A methionine on a helix of the target, bacterial dephospho-CoA kinase, lay at the centre of the site examined here, with a strand and a glutamate-rich loop nearby. Variants of an 84-residue minibinder were compared at this site. All structures and outcomes were computed rather than measured, so even plausible effects on binding remain predictions.

Target sequence, possibly a single domain of the enzyme: MTLEEKFRLLSEEVMKNMANPDLDLELCFPNEAEEGCEVKKYPYLRVKYVVEGHDLYEKEIDIDPEYWEKDVKDLANFVSFQIQQFMEEIDSVEYGGE

Starting binder sequence: SLRIPVRVPIEVKDKSLSKRVVFVEVIPVDKGQVVDDRDVDKLNKKGIAEFDITVKRRGRNTLLVMLFLKSGTIKMKFVVFYVN

Here is the predicted structure of the unmutated complex.
């Protein structure tokens, strides 16, 4: 499995785990300019979370090389957890008054 | 169980984005509700890819939509469609 194929499978698995229509996910590649993607040393995931249709929140999740040997499902669980924490933090600010 | 054929249009309204899309892939989220497996096609000149999908029930259905860009970037979102 190439690294590119692994990151594609990871991205698909993360989206299926989240099953949240308010999330958009982008798999960005390091050596190709694209709107919203910056050139980085390694491919990364860009997460977009929409709250109340007016606010858009973004997070970048870099997958450092030390994680590339992990099984796709284990890595997807790890990434899904980070995204869940991101959404909970935003929901707390938007609804919790902090 | 019902077998209802539906034509689902996936439209990329942003012309700049649509010109950069090489392929559109749709993936059923709930395989128990959709008969078909994943499918892939290209956007036409209007920025639309149409998919023939057979569903087992009326109501709300969801697809995972993946846009494969020339840059190698992959944009992913859910698309909801309703079957009467």
């Amino acid at each position: 499995m190439t690294l590119e194929e692994k990151f594609r499978l990871l991205s698909e698995e993360v989206m299926k785990n989240m099953a949240n229509p308010d999330l958009d996910l982008e798999l960005c590649f390091p050596n190709e300019a694209e709107e919203g993607c910056e050139v980085k040393k390694y491919p990364y995931l860009r997460v977009k979370y929409v709250v109340e249709g007016h606010d858009l929140y973004e997070k970048e999740i870099d997958i450092d090389p030390e994680y590339w040997e992990k099984d796709v499902k284990d890595l997807a669980n790890f990434v899904s957890f980070q995204i869940q924490q991101f959404m909970e933090e935003i929901d707390s600010v938007e609804y919790g008054g902090e | 169980s019902l077998r209802i054929p539906v034509r689902v249009p996936i439209e990329v309204k942003d012309k700049s984005l649509s010109k950069r899309v090489v392929f559109v892939e749709v993936i059923p989220v709930d395989k128990g509700q959709v008969v078909d497996d994943r499918d892939v096609d290209k956007l036409n000149k209007k920025g639309i890819a149409e998919f023939d999908i057979t569903v087992k029930r009326r109501g709300r259905n969801t697809l995972l939509v993946m846009l494969f860009l020339k840059s190698g970037t992959i944009k992913m979102k859910f698309v909801v469609f309703y079957v009467n």

In the starting model, the binder's sixth strand paired with the target strand through backbone hydrogen bonds, from binder Ile74 to target Leu27 and from binder Met76 to target Leu25. Binder Leu64, Met76 and Phe78 surrounded the central methionine, Met15. Each trial was built on, and compared with, the best design at that point, called the reference.

## Trial 1: R38V

Arg38, in a binder loop, formed a salt bridge with target Glu12 while lying near the positive charge of target Lys16. Its replacement by valine ranked worse, and the starting design remained the reference. Val38 made no lasting contact with the target, suggesting that the salt bridge was worth more than relief from the nearby repulsion.

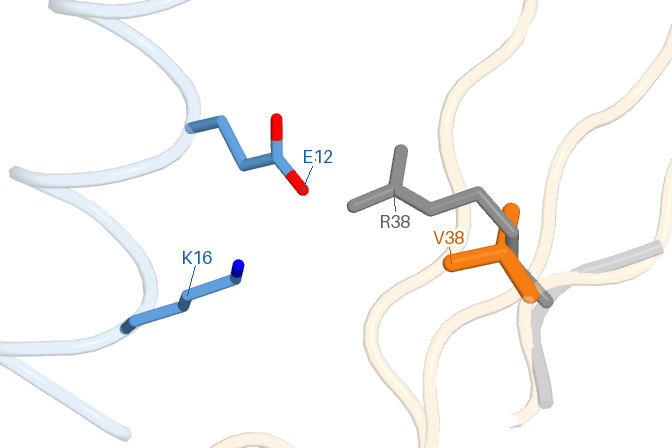
R38V is shown with target Glu12 and Lys16, with the old side chain in gray, the new one in orange and target residues in blue. Each close-up shows one of several predicted models, with close polar atoms joined by dashes; a bond that most other predictions lack is treated as absent in the text.

## Trial 2: G72K

Lysine replaced Gly72, a residue of the binder's sixth strand that only grazed target Leu27 and Phe29. Predicted binding was greatly reduced, and glycine was retained. The variant could not be placed reliably on the target. The position may lack room for a side chain or need a backbone shape that glycine adopts most easily.

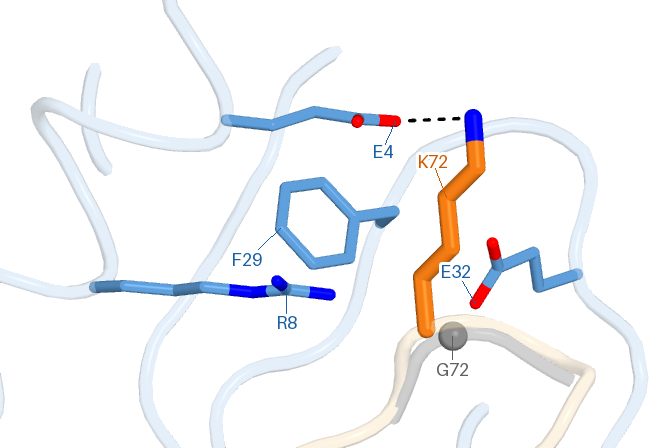
G72K is shown with target Glu4, Arg8, Phe29 and Glu32.

## Trial 3: K77Q

Further along that strand, binder Lys77 made marginal contact with target Met15, Leu23 and Asp24. With glutamine in its place, predicted binding was essentially unchanged, and the reference stood. Gln77 brushed the same residues, so the positive charge appeared to contribute little in this design.

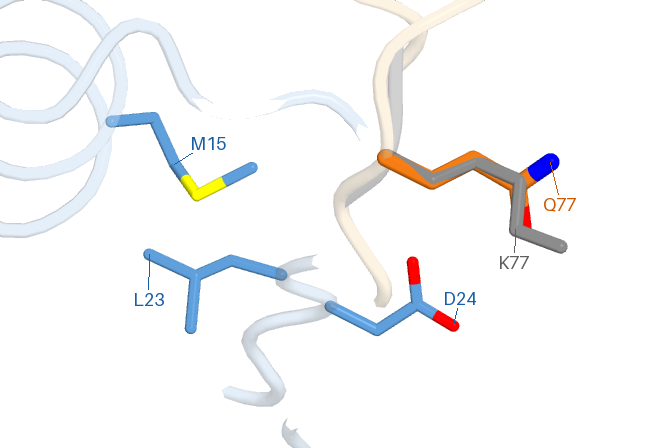
K77Q is shown with target Met15, Leu23 and Asp24.

## Trial 4: T62I

Thr62, in the binder's fifth strand, had no consistent target contact before its replacement by isoleucine. The modelled interface improved, and this variant became the reference. Ile62 lightly touched target Ala19, and binder Val80 gained packing against target Pro21. Isoleucine shares threonine's strand-favoring branched shape but is nonpolar, and it probably extended the hydrophobic surface facing this target loop.

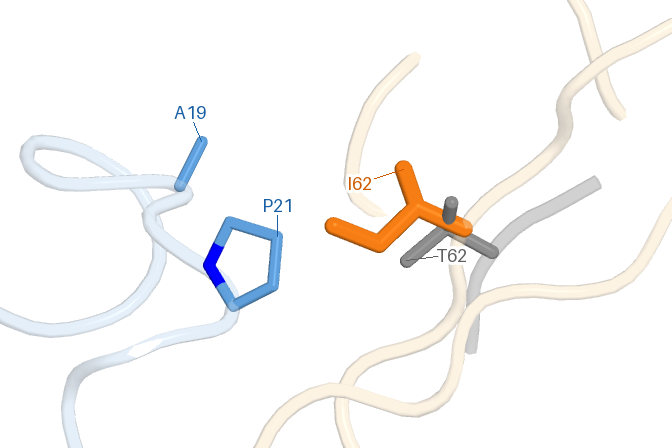
T62I is shown with target Ala19 and Pro21.

## Trial 5: F78L

Binder Phe78, in the sixth strand, rested against target Met15, Ala19, Asn20 and Pro21. The leucine replacement ranked far worse and was dropped. No dependable binding arrangement emerged, so its contacts could not be read. Leucine may have lost the ring's broad coverage without supplying another interaction in return.

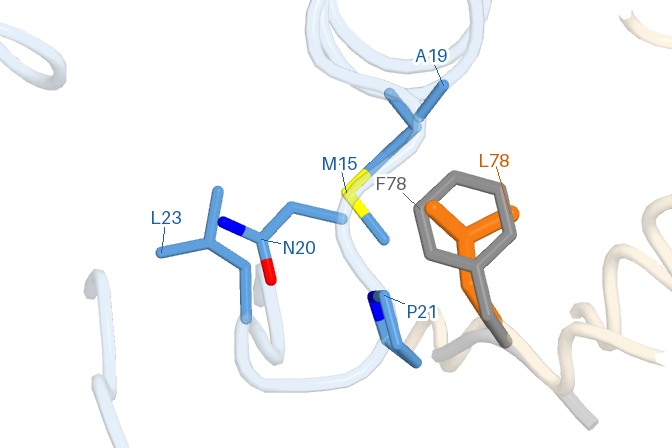
F78L is shown with target Met15, Ala19, Asn20, Pro21 and Leu23.

## Trial 6: I74W

Tryptophan replaced binder Ile74, which packed against target Arg8 and Leu27 and shared a backbone hydrogen bond with the latter. The modelled interface deteriorated, so isoleucine stayed.

Trp74 preserved that bond, added one to the backbone of target Phe7, and contacted target Ser11, Leu25 and Leu27. However, the binder shifted, and its Ile27 and Arg38 lost their contacts with target Glu12. Binder Leu17 reached target Glu34 and Glu35, but binder Asp14 also approached the like charge of Glu35. Accommodating the large ring apparently cost more elsewhere than it gained locally.

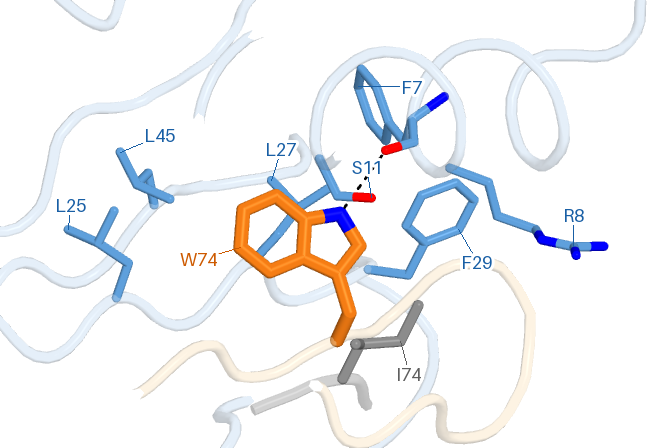
I74W is shown with target Phe7, Arg8, Ser11, Leu25, Leu27, Phe29 and Leu45.

## Trial 7: I27A and M76L

Binder Ile27, in the second strand and against target Glu12, became alanine. At the same time, leucine replaced binder Met76, which contacted target Ser11, Met15, Leu25, Glu26 and Leu27. The pair ranked about level with the reference and was not carried forward.

Ala27 scarcely reached Glu12, while Leu76 kept the packing with Ser11, Met15 and Leu25 and the backbone bond to Leu25. Binder Leu64 gained contact with target Lys16. Both smaller side chains seemed tolerable, although opposing effects could have cancelled.

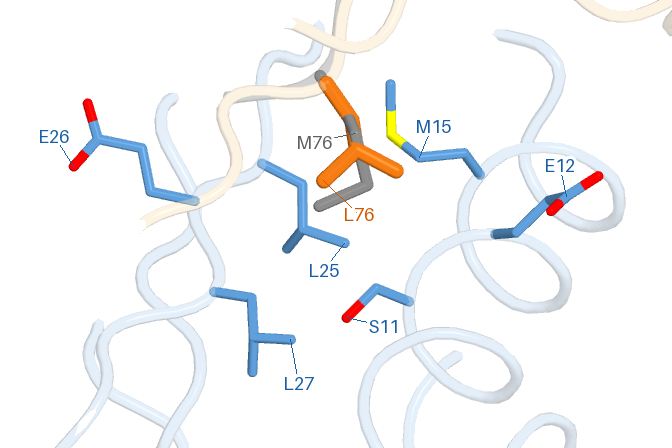
M76L is shown with target Ser11, Glu12, Met15, Leu25, Glu26 and Leu27.

## Trial 8: G72L

Binder Gly72, in glancing contact with target Leu27 and Phe29, was replaced by leucine. The variant ranked far worse and was discarded. Its position on the target was uncertain. Since a nonpolar side chain fared as poorly as a charged one, bulk or backbone geometry was a likelier cause than charge.

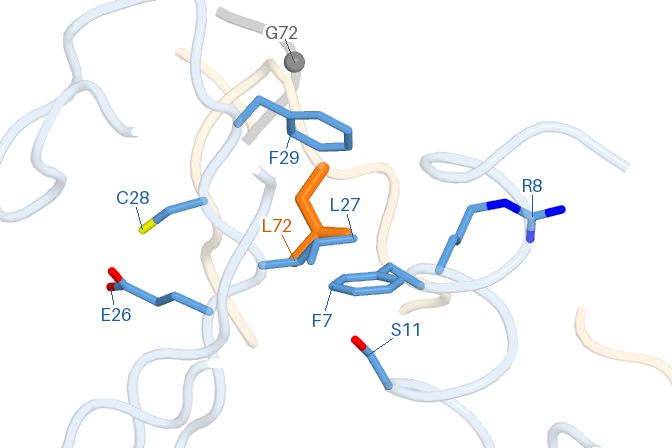
G72L, laid onto the earlier design's pose, is shown with target Phe7, Arg8, Ser11, Glu26, Leu27, Cys28 and Phe29.

## Trial 9: I74F

Phenylalanine took the place of binder Ile74 beside target Arg8 and Leu27. Predicted binding was sharply reduced, leaving the reference as it was. No well-defined complex was obtained. Together with the tryptophan result, this suggested that aromatic rings fit poorly here, between the target's helix and strand.

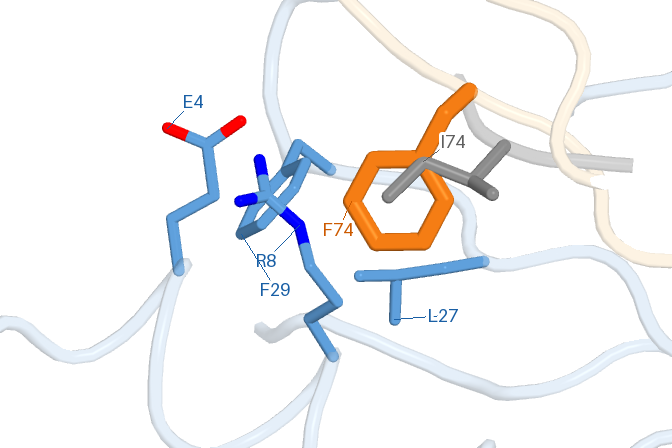
I74F is shown with target Glu4, Arg8, Leu27 and Phe29.

## Trial 10: P28Y

Pro28, in the binder's second strand, lay just within reach of target Lys16. When it became tyrosine, the design ranked worse, and proline was kept. Tyr28 found no stable partner, although binder Val34 gained contact with Lys16. These contacts did not explain the result; proline may have helped to set the local backbone shape.

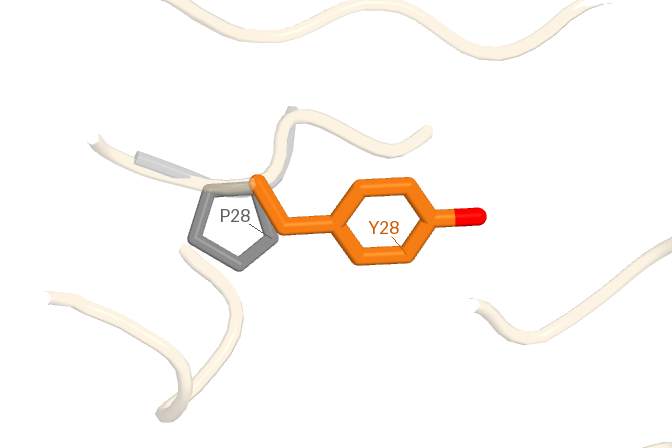
P28Y is shown, with no target residue close enough to be drawn.

## Trial 11: R38Y

In the reference, binder Arg38 bridged to target Glu12 and lay near the like charges of target Arg8 and Lys16. Replacement by tyrosine reduced predicted binding and was not adopted. Tyr38 did not engage the target. Binder Met66 and Phe78 gained packing with target Glu12 and Met18, respectively, while binder Glu25 came near the like charge of Glu12. As with valine, loss of the salt bridge was the probable cost.

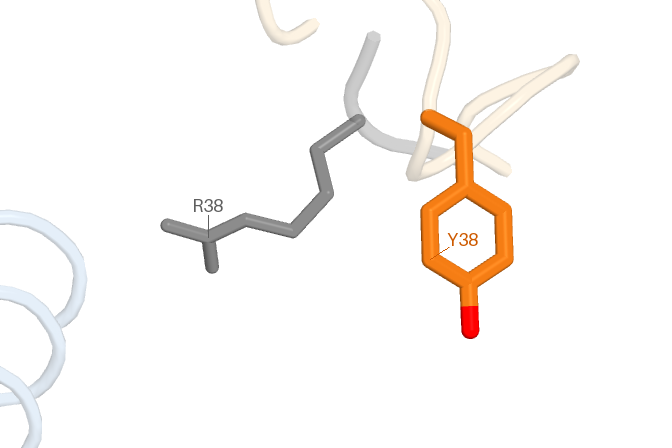
R38Y is shown with the old binder laid onto the new pose and no target residue near enough to be drawn.

## Trial 12: T73M and M76H

Methionine replaced binder Thr73, which touched target Glu34. Histidine simultaneously replaced binder Met76, which lay against target Ser11, Met15, Leu25, Glu26 and Leu27. Predicted binding was improved, and both replacements entered the reference.

Met73 spanned target Glu26, Glu34 and Cys37. His76 kept the strand pairing and the packing with Ser11, Met15 and Leu25, and added hydrogen bonds to Ser11 and the Leu25 backbone. Binder Lys75 and Lys77 lost packing with target Glu26 and Asp24, respectively, and binder Arg38 no longer lay near target Arg8. Either the longer reach or the new bonds could have helped, and this trial alone could not separate them.

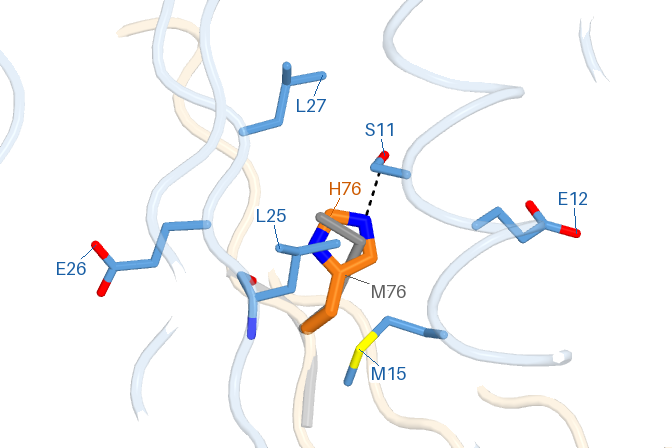
M76H is shown with target Ser11, Glu12, Met15, Leu25, Glu26 and Leu27.

## Trial 13: M73T

Binder Met73, lying across target Glu26, Glu34 and Cys37, was returned to threonine with His76 left in place. The modelled interface deteriorated, and methionine was retained. Thr73 contacted Glu34 and Cys37 but not Glu26, while binder Lys75 and Lys77 regained their packing. This comparison isolated a contribution from Met73, plausibly because its long, flexible side chain reached both the target strand and the loop.

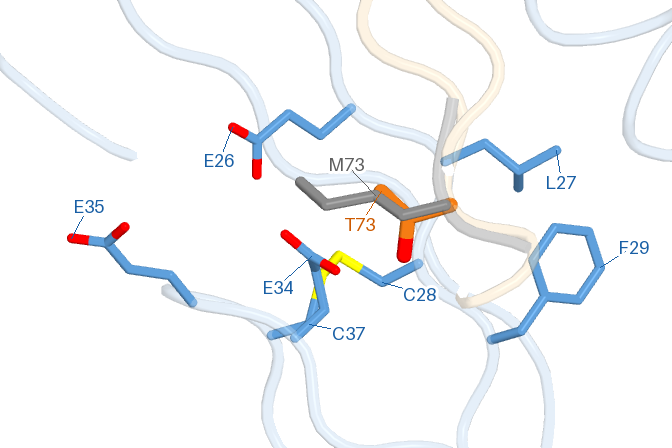
M73T is shown with target Glu26, Leu27, Cys28, Phe29, Glu34, Glu35 and Cys37.

## Trial 14: F78N

Asparagine replaced binder Phe78, whose ring covered target Met15, Ala19, Asn20 and Pro21. The variant ranked better and became the reference.

Asn78 hydrogen-bonded to the backbone of Met15 and packed against Ala19. Binder Val29 and Lys77 gained packing with target Lys16 and Asp24, respectively, while binder His76 lost its bond to target Ser11. Backbone carbonyls near the end of a helix often lack partners, and an amide side chain can supply one. That could explain the contrast with the similarly sized leucine, although leucine was tested in an earlier reference.

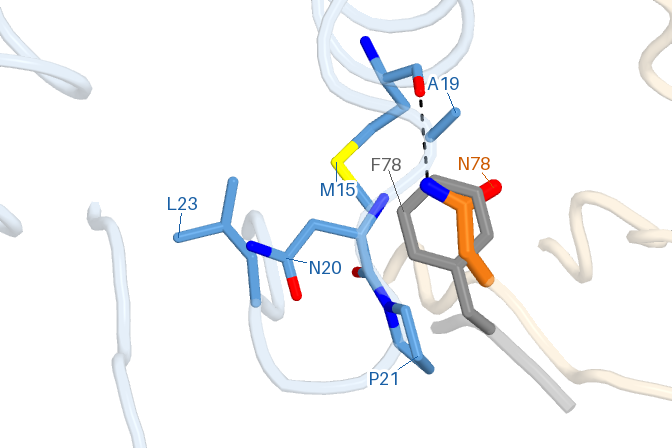
F78N is shown with target Met15, Ala19, Asn20, Pro21 and Leu23.

## Trial 15: K77R

Binder Lys77 now packed against target Asp24 and formed a salt bridge with it. Exchanging it for arginine made no appreciable difference to predicted binding, so lysine stayed. Arg77 kept the salt bridge without the packing, suggesting that either positive side chain could serve.

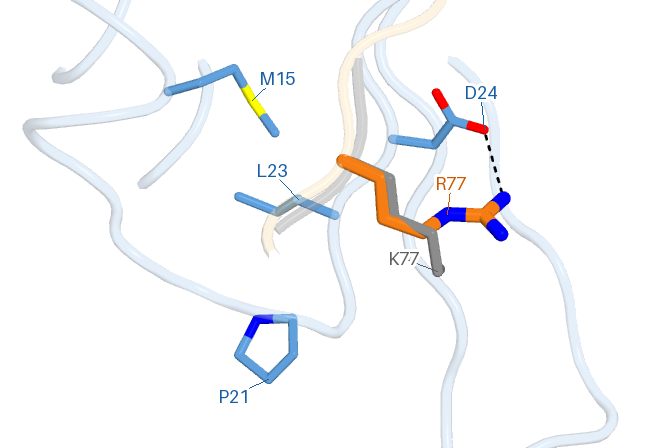
K77R is shown with target Met15, Pro21, Leu23 and Asp24.

## Trial 16: G72L

Leucine again replaced binder Gly72, which in this reference only skimmed target Phe29. Predicted binding was greatly reduced, and the replacement was rejected. Once more the binder had no reliable placement. The intervening changes had apparently not eased the constraint on this position.

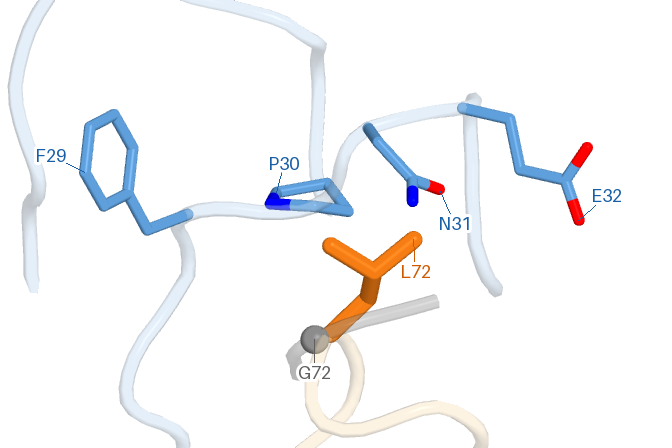
G72L, laid onto the earlier design's pose, is shown with target Phe29, Pro30, Asn31 and Glu32.

## Trial 17: R20V and I74R

Valine replaced Arg20, which reached from the binder's first helix to form salt bridges with target Glu34 and Glu35. Arginine also replaced binder Ile74, next to target Arg8 and Leu27. The combination ranked far worse, and neither replacement was kept. The model gave no trustworthy arrangement of the complex. Lost salt bridges, a long positive side chain near Arg8, or both could have been responsible.

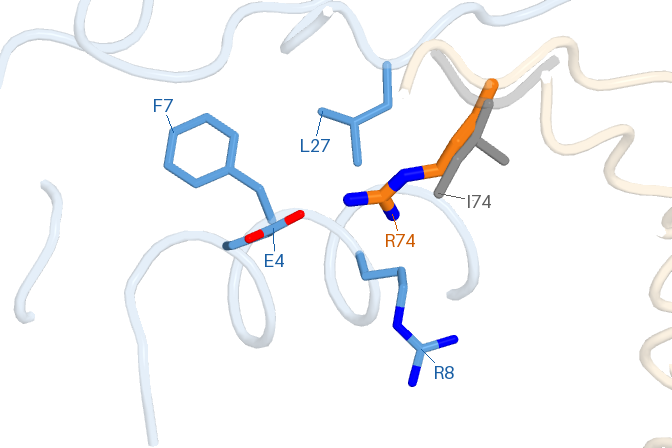
I74R, laid onto the earlier design's pose, is shown with target Glu4, Phe7, Arg8 and Leu27.

## Trial 18: H76L

Binder His76 contacted target Ser11, Met15 and Leu25, and bonded to the Leu25 backbone through both its backbone and its side chain. The leucine variant ranked about the same, so histidine remained. Leu76 preserved the packing and strand pairing but lacked the side-chain bond. Binder Met66 and Phe68 gained contact with target Arg8, and binder Lys75 gained packing with target Glu26. Histidine's extra bond thus appeared dispensable, or was offset by the added packing.

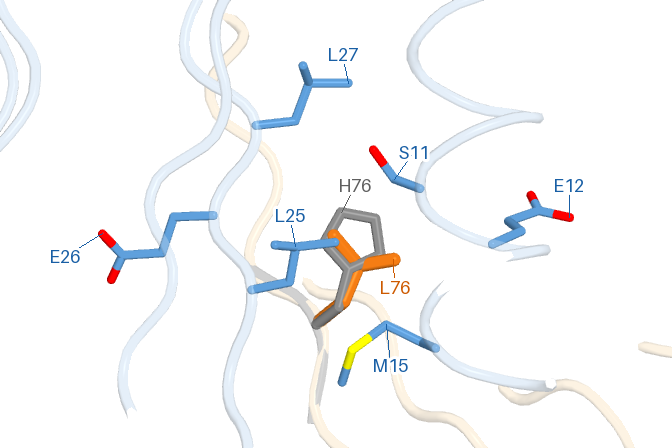
H76L is shown with target Ser11, Glu12, Met15, Leu25, Glu26 and Leu27.

## Final design and target preferences

The best design overall was that of trial 14, which carried T62I, T73M, M76H and F78N. It ranked far better than the starting design, and its interface was predicted with confidence.

Final binder sequence: SLRIPVRVPIEVKDKSLSKRVVFVEVIPVDKGQVVDDRDVDKLNKKGIAEFDITVKRRGRNILLVMLFLKSGMIKHKNVVFYVN

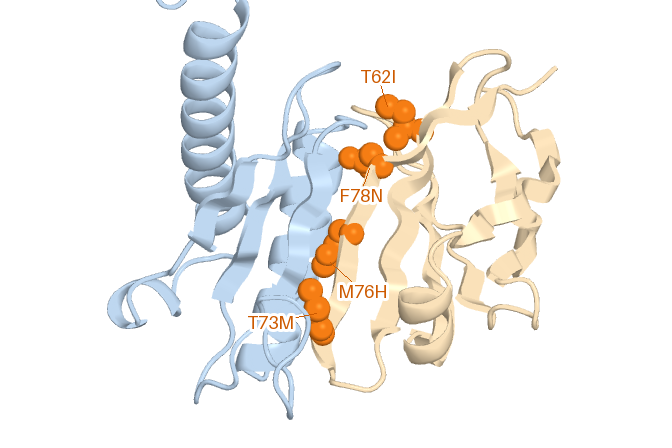
The whole final complex is shown with the target in pale blue, the binder in pale orange and the side chains that differ from the start as orange spheres.

The predictions favored a binder strand paired with target Leu27 and Leu25 through the backbone at positions 74 and 76. Along that strand, they favored glycine at 72, a long methionine at 73 and a compact, branched isoleucine at 74. Position 76 accepted histidine or leucine against target Met15, and 77 accepted lysine or arginine opposite target Asp24. At 78, an asparagine bonded to the Met15 backbone ranked above phenylalanine.

Around the strand, the models favored nonpolar isoleucine at binder position 62, near target Ala19, and arginine at 38, opposite target Glu12. Binder Arg20 and Lys75 also met target glutamates, though neither was tested alone. The replacements to avoid, according to the predictions, were bulky side chains at 72, aromatic rings at 74, leucine at 78, tyrosine in place of Pro28, and uncharged residues that gave up the salt bridge at 38.